Engineer: The target is a DUF1667 domain-containing protein from Bacillota.

Target sequence: MKLTCIVCPLGCDIEIEEDDGKILNISGYNCPRGKLFAQTEFFNPQRMVTTIVSLDGADHPYLPVISDGEVPKKKLKHCIELLKTTRVQAPVTMGDIVLENILDTGINIIAAKTATLEK

Starting nanobody, numbered sequentially along the chain: QVQLVETGGGLVQPGGSLKLSCAASGSTDSIISMGWYRQAPGKQRELVATMLSNGSPYSEDSVKGRFTISRDNAKNTVYLQMNSLKPEDTAVYYCNAYVRSKIVKQYWGQGTQVTVSS

In silico complex, binder last:
Amino acid sequence: MKLTCIVCPLGCDIEIEEDDGKILNISGYNCPRGKLFAQTEFFNPQRMVTTIVSLDGADHPYLPVISDGEVPKKKLKHCIELLKTTRVQAPVTMGDIVLENILDTGINIIAAKTATLEK
Amino acid sequence: QVQLVETGGGLVQPGGSLKLSCAASGSTDSIISMGWYRQAPGKQRELVATMLSNGSPYSEDSVKGRFTISRDNAKNTVYLQMNSLKPEDTAVYYCNAYVRSKIVKQYWGQGTQVTVSS
Repeated sequence: MKLTCIVCPLGCDIEIEEDDGKILNISGYNCPRGKLFAQTEFFNPQRMVTTIVSLDGADHPYLPVISDGEVPKKKLKHCIELLKTTRVQAPVTMGDIVLENILDTGINIIAAKTATLEK
Repeated sequence: QVQLVETGGGLVQPGGSLKLSCAASGSTDSIISMGWYRQAPGKQRELVATMLSNGSPYSEDSVKGRFTISRDNAKNTVYLQMNSLKPEDTAVYYCNAYVRSKIVKQYWGQGTQVTVSS
């Protein structure tokens, strides 16, 4: 398994040697955070949620949203499907919580943009 | 505001079946998702299955083919049909709902015990 480390500007090329779901060796990192990144990416990869939700009361029908932290990658598809059925009423300010504790992760979905009421 | 009441838990032998029910009351027109989570002793709570308001079901891989989520819109009730039960399915099963108001909030039931044992 090969990764590019994203925790620092060096962008280290990390290689994970694995057998039957176990890590045998991790190489190519230059700092302890790079090793931790590789372990997390192998066992439980994490991603930000970025998508749109339906928007009522504005001059456009969609609001961009983002999570306020990372969620497990395996939950990402379900997060997106839930957010496809979510509706938000204008006005909304960037940073406002749109949906709390998505899929019991402790992570909130927030507005990525301000939307004013149409008039 | 929404209240969730689970029923249908109990003790069952391996290979058996149970059907859980979760009835929602209150501001039920604002529900956008209902679903089931479970928590086994000493483990983190995990998603089992959800039903979106558009009728789209989702199930975790560990229960696919064995558990089926369904919804009765007239009663604001979701069901979890659990077949081919295994000892590792032993847990407290919680009903969950996402409800649209000013923000989308989640609500939980009190949980129902499912025990799979000889």

Analyst: All structures and binding effects here are computed predictions that only experiments could confirm.

Engineer: The first round is Y58→W, in the binder's CDR2. What happens?

Analyst: Predicted binding is essentially unchanged, so Y58 stays. Tyrosine rests against target H78, and tryptophan does the same. The larger ring finds no new partner, while binder I32 loses its contact with target L82.

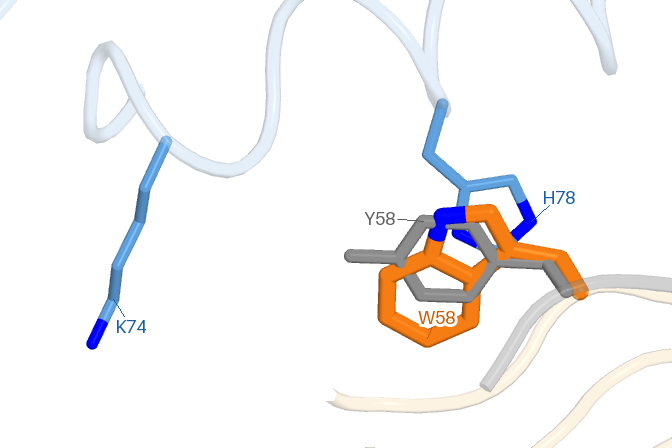
Y58→W beside target K74 and H78, with the old side chain gray, the new one orange and target residues blue. Here and below, any dashes link polar atoms that lie close in one sampled model; the text counts only contacts that most of the models share.

Engineer: What about T50→V, also in CDR2?

Analyst: It ranks worse, and we keep threonine. T50 lies against target H78 and hydrogen-bonds to it, whereas valine loses both interactions and only grazes target L103. The two side chains are similar in size, so the missing hydroxyl is the likely cause.

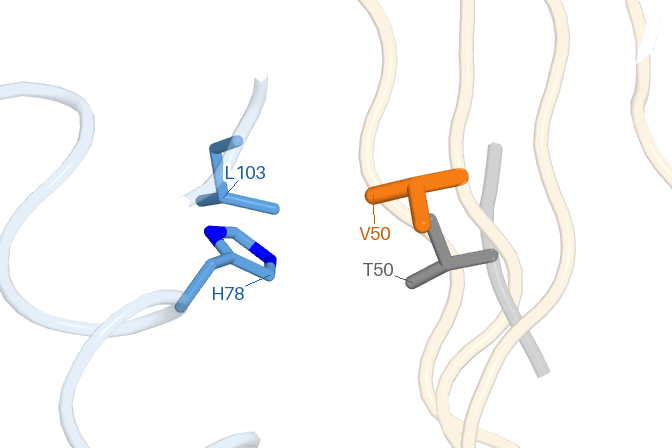
T50→V with target H78 and L103.

Engineer: How does I103→Y fare in CDR3?

Analyst: Predicted binding is improved, and the edit enters the working design. Isoleucine contacts target I97; tyrosine keeps that contact and also reaches target V98 and E100. Its broad ring probably helps by covering more of this stretch of the target.

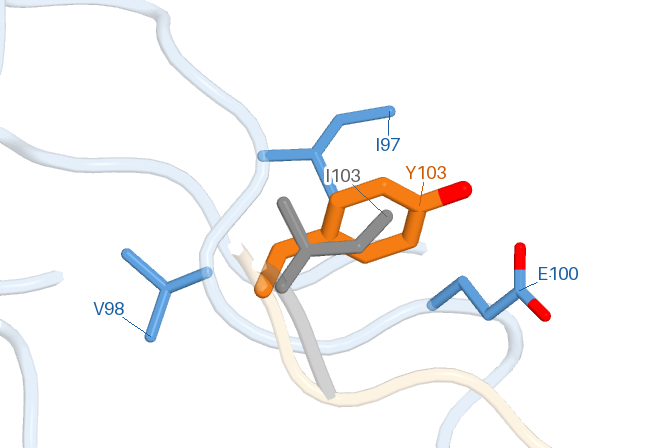
I103→Y with target I97, V98 and E100.

Engineer: Staying in CDR3, what does R100→N do?

Analyst: It scores above the working design and is carried forward. Arginine lies against target R87, placing like charges together. Asparagine contacts target T86 and R87 and hydrogen-bonds to the backbone of T85 and R87.

The binder also shifts. Its I32 reaches target T85, its P57 backbone bonds to target H78, and its K102 pairs backbone to backbone with target Q89. Some packing is lost, including binder T50 against target H78 and binder Y103 against target I97. Relief of repulsion and the new hydrogen bonds may both contribute.

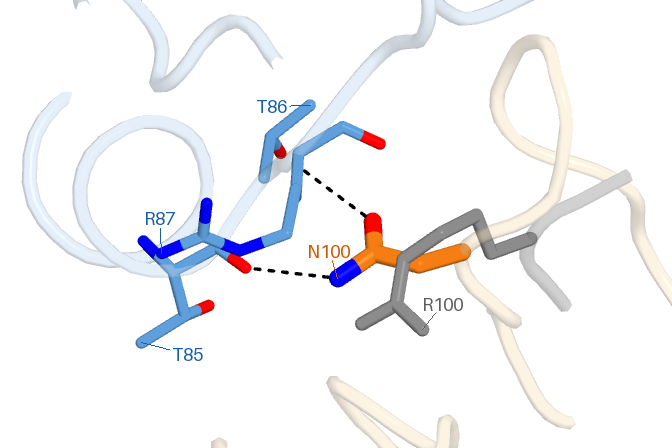
R100→N with target T85, T86 and R87.

Engineer: And Y58→V, back in CDR2?

Analyst: The predicted effect is strongly negative, so tyrosine remains. In the working design its ring spans target K75 and H78, but valine reaches only H78. The binder moves, losing the hydrogen bonds from its P57 to target H78 and its N100 to target T85, despite some new packing elsewhere. A large side chain here may help hold the binder's orientation.

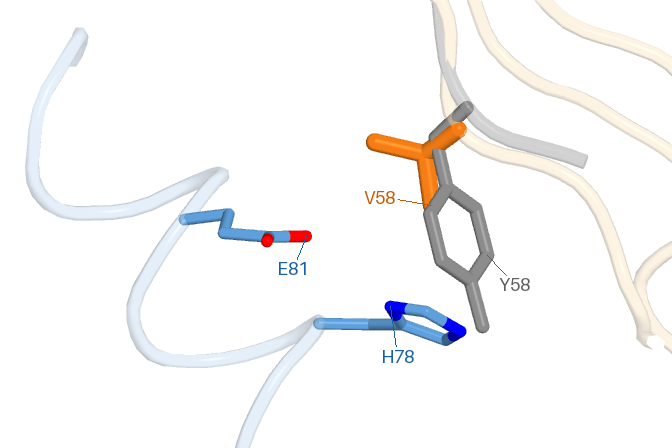
Y58→V with target H78 and E81, the old binder laid onto the new pose.

Engineer: What does Y58→W give on the present working design?

Analyst: It ranks about the same, and Y58 is retained. Both rings lie against target K75 and H78. Together with the valine result, this suggests that the position needs the reach of an aromatic ring, and that either ring supplies it.

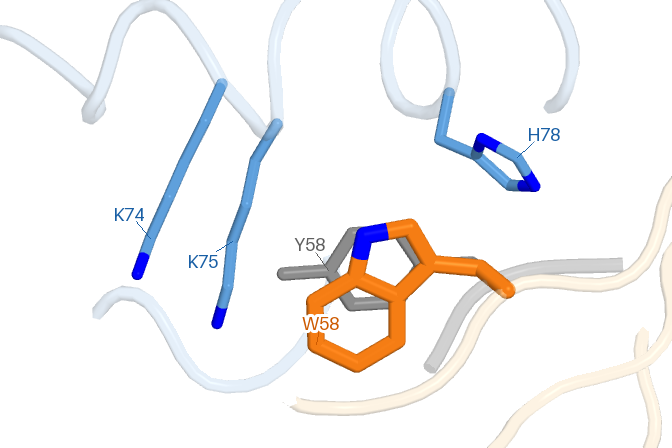
Y58→W with target K74, K75 and H78.

Engineer: This round is S33→D, in CDR1. How does it come out?

Analyst: It ranks far worse and is dropped. Serine only brushes target L82. With aspartate, the complex cannot be modelled reliably, so there are no trustworthy new contacts to compare. A charge beside a hydrophobic leucine could be costly, but that is conjecture.

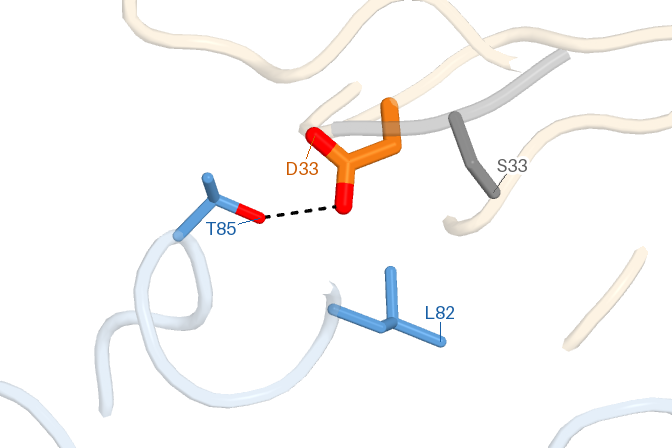
S33→D with target L82 and T85.

Engineer: What about the neighbouring CDR1 edit, I32→V?

Analyst: Predicted binding is reduced, so isoleucine stays. It sits against target L82, T85 and T86, while valine, one carbon smaller, only skims L82 and T85. Binder T50 regains its contact with target H78, but the hydrogen bonds from binder P57 to that histidine and from binder N100 to target T85 disappear. Valine seems too short to fill this spot.

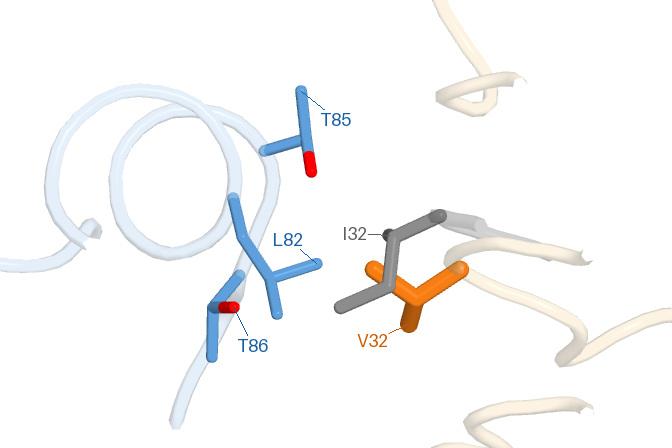
I32→V with target L82, T85 and T86.

Engineer: How does S101→G in CDR3 compare?

Analyst: The predicted effect is positive, and G101 joins the working design. Serine and glycine both make only marginal contact with target R87, V88 and Q89, so their own contacts don't explain it. Elsewhere, binder L52 and S56 gain interactions with target H78, and binder K102 settles against target Q89, while binder Y98 and V104 lose some packing. Glycine allows backbone angles that other residues resist, which may let the loop sit more comfortably.

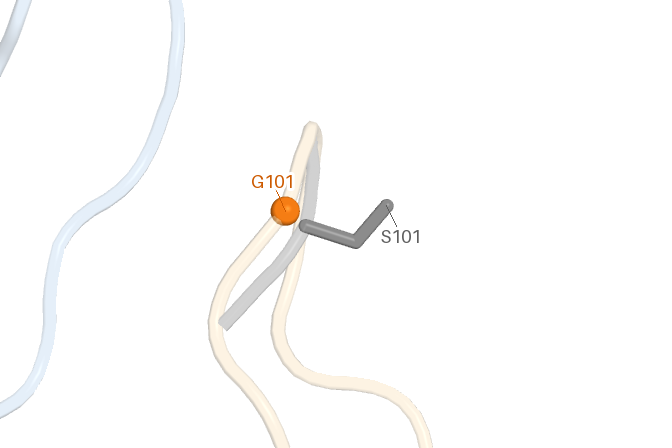
S101→G, with no target residue close enough to be drawn.

Engineer: What happens with I32→L in CDR1?

Analyst: It scores far below the working design and is set aside. Leucine touches the same target residues as isoleucine, L82, T85 and T86, so those contacts don't account for the large drop. Some hydrogen bonds rearrange elsewhere, including those of binder Y98. Leucine branches farther from the backbone, and that shape may fit less well.

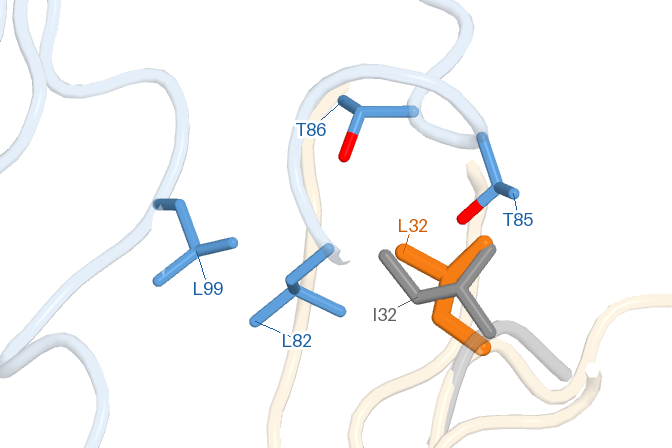
I32→L with target L82, T85, T86 and L99.

Engineer: And S56→L, in CDR2?

Analyst: The predicted effect is neutral, and we keep serine. Its hydrogen bonds to target H78 and E81 give way to leucine packing against the same residues, and binder N54 picks up a hydrogen bond to target E81. The gains appear to balance the losses.

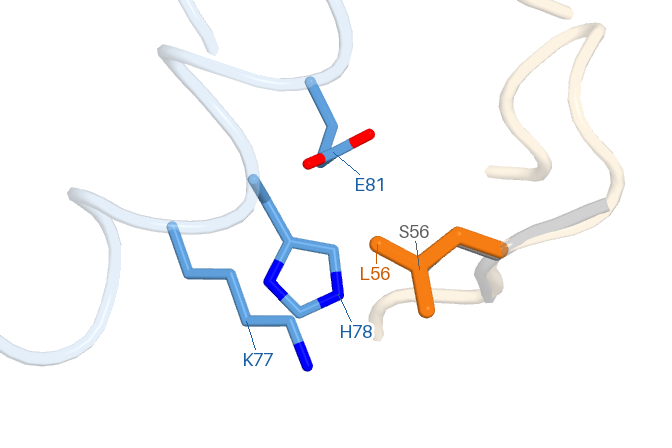
S56→L with target K77, H78 and E81.

Engineer: Where does Y98→H in CDR3 rank?

Analyst: About level with the working design, which keeps Y98. Tyrosine lies against target L99 and hydrogen-bonds to the target backbone at E100 and N101. Histidine keeps the packing without those bonds, while binder Q106 gains one to the backbone of target E100. Either that compensates, or the tyrosine's hydrogen bonds add little.

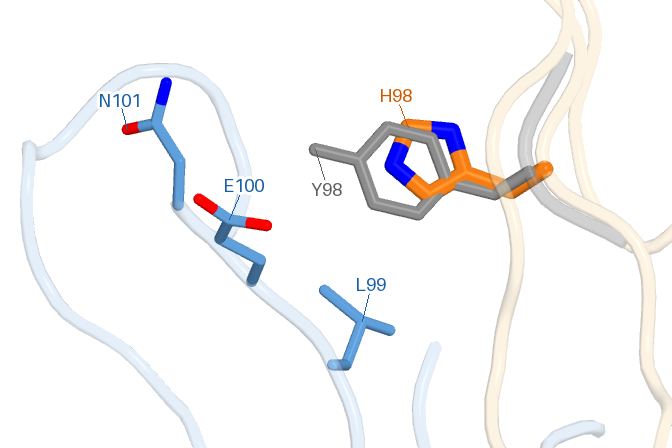
Y98→H with target L99, E100 and N101.

Engineer: What does I32→Q do in CDR1?

Analyst: Predicted binding is reduced, and I32 remains. Glutamine still lies against target L82 and bonds to its backbone, but replaces isoleucine's packing against target T85 and T86 with hydrogen bonds. Burying an amide means stripping away its water, and the new bonds may not repay that cost. With valine and leucine also ranking worse, the site seems to favor isoleucine's particular size and nonpolar shape.

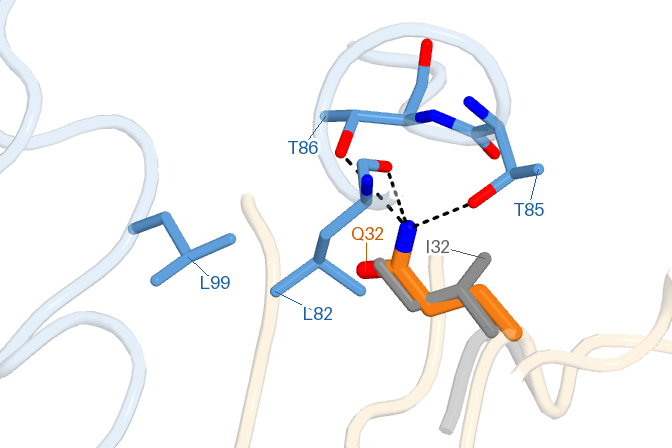
I32→Q with target L82, T85, T86 and L99.

Engineer: How about L52→Y, in CDR2?

Analyst: It scores below the working design, so leucine stays. Both residues contact target H78, E81 and L82, and tyrosine adds a hydrogen bond to H78. However, binder S56 loses its bonds to target H78 and E81, and the binder's P57 backbone loses its bond to that histidine. The bulkier ring probably disturbs its neighbours more than its own bond is worth.

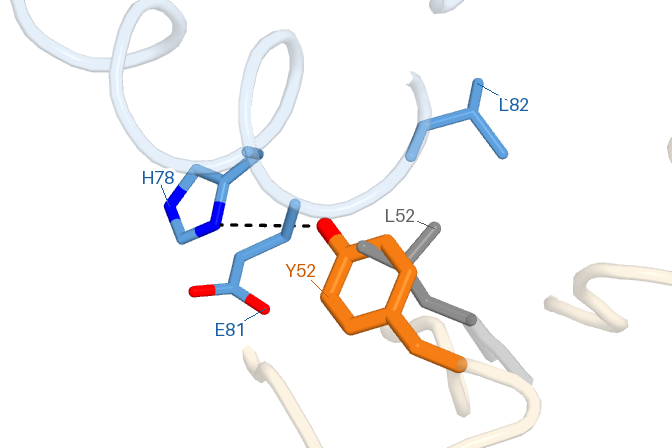
L52→Y with target H78, E81 and L82.

Engineer: What is the result of S33→A in CDR1?

Analyst: Predicted binding is about the same, and serine is kept. Alanine, like serine, only grazes target L82, although the contacts of binder Y98 and V104 adjust. The hydroxyl appears dispensable, which suggests that aspartate's problem is its charge or extra bulk.

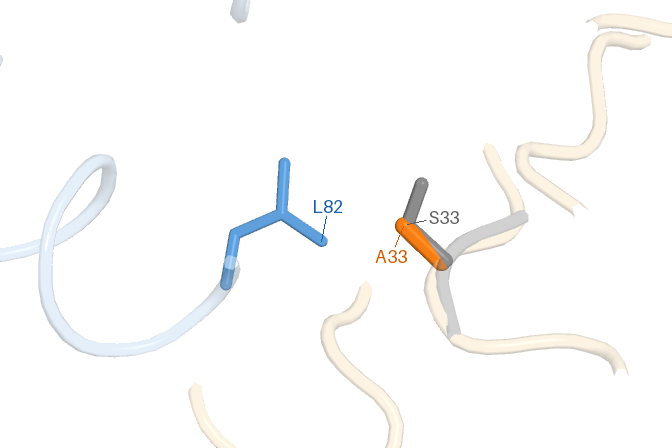
S33→A with target L82.

Engineer: This round is V104→Q, in CDR3. What follows?

Analyst: Predicted binding is sharply reduced, so valine stays. It pairs backbone to backbone with target V98 and rests against target L99. Glutamine keeps both interactions, adds packing against target T86 and V98, and bonds to the backbone of target R87. Yet binder K102 loses its hydrogen bonds to target Q89, and binder S56 its bond to target H78. The longer, polar side chain may unseat the neighbouring part of CDR3.

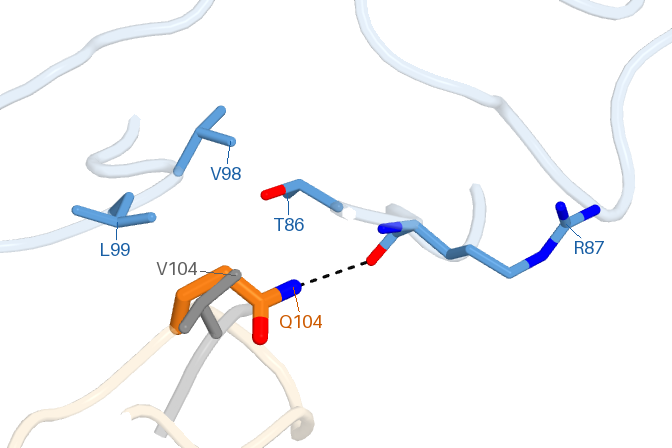
V104→Q with target T86, R87, V98 and L99.

Engineer: And Y103→S, next to it in CDR3?

Analyst: It ranks far worse, and Y103 is retained. In the working design, tyrosine now lies against target V88, V92, D96 and V98 and hydrogen-bonds to D96. Serine keeps only the V98 contact. The binder also repositions: its framework L47 leaves target L103 and D104, while its Y37 and R45 engage them. The ring probably anchors CDR3 on this largely hydrophobic patch.

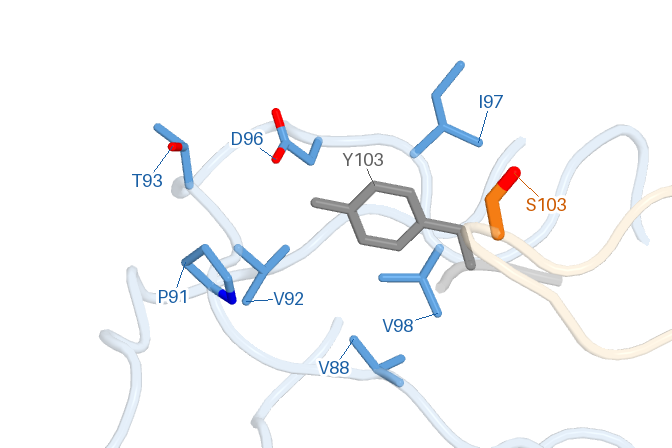
Y103→S with nearby target residues including V88, V92, D96 and V98.

Engineer: How does S53→A in CDR2 fare?

Analyst: It scores about even with the working design and is not adopted. Serine has only a glancing contact with target T85, and alanine sits more closely against it. Binder S56 loses its hydrogen bond to target H78, so the changes either cancel or matter little.

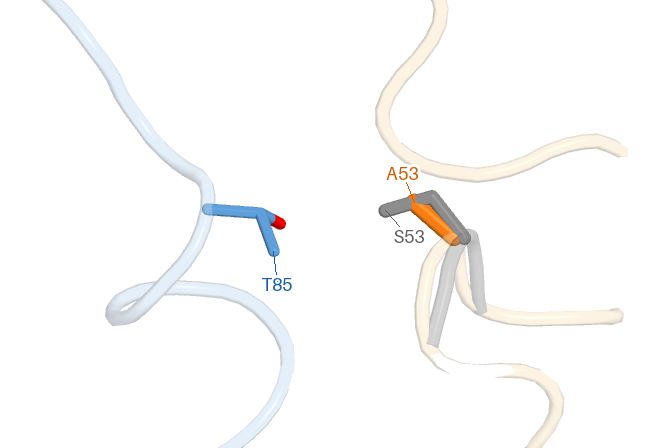
S53→A with target T85.

Engineer: Which design is best overall?

Analyst: The one carrying I103→Y + R100→N + S101→G. It ranks far better than the starting nanobody, and its interface is predicted with confidence.

Final sequence: QVQLVETGGGLVQPGGSLKLSCAASGSTDSIISMGWYRQAPGKQRELVATMLSNGSPYSEDSVKGRFTISRDNAKNTVYLQMNSLKPEDTAVYYCNAYVNGKYVKQYWGQGTQVTVSS

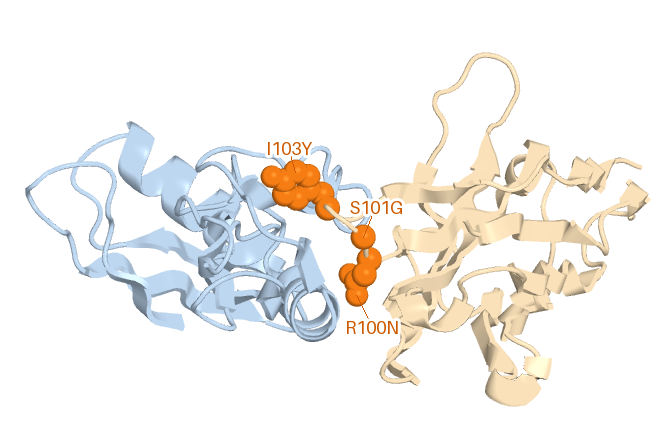
The whole final complex, with the target pale blue, the binder pale orange and the side chains that differ from the start as orange spheres.

Engineer: What does this target want from a binder?

Analyst: The predictions favor a CDR3 that hydrogen-bonds to the target's backbone: binder N100 to target T85 and R87, binder K102 to target Q89, and binder V104 to target V98. In that loop they prefer a small neutral amide over arginine at 100, glycine at 101 and compact, nonpolar valine at 104. At 103 they favor tyrosine, whose ring covers target V88, V92 and V98.

Along the target's helical face, from K75 to T85, they favor closely fitted packing from the binder: isoleucine at 32, leucine at 52 and an aromatic ring at 58. Binder T50 is preferred to valine in the starting pose, though it is not a main contact in the final one. The modelled framework adds salt bridges from binder E60 and D61 to target K75 and K74, respectively, and packing from binder Y37 and L47 around target D104, but no edit tests these.

The binder tolerates alanine at 33 or 53, leucine at 56 and histidine at 98, without predicted gain. The predictions argue against aspartate at 33, small side chains at 58 or 103, and even conservative swaps at 32. They also disfavor glutamine at 32 or 104 and tyrosine at 52, where the new side chain gains hydrogen bonding but existing interactions around it are lost.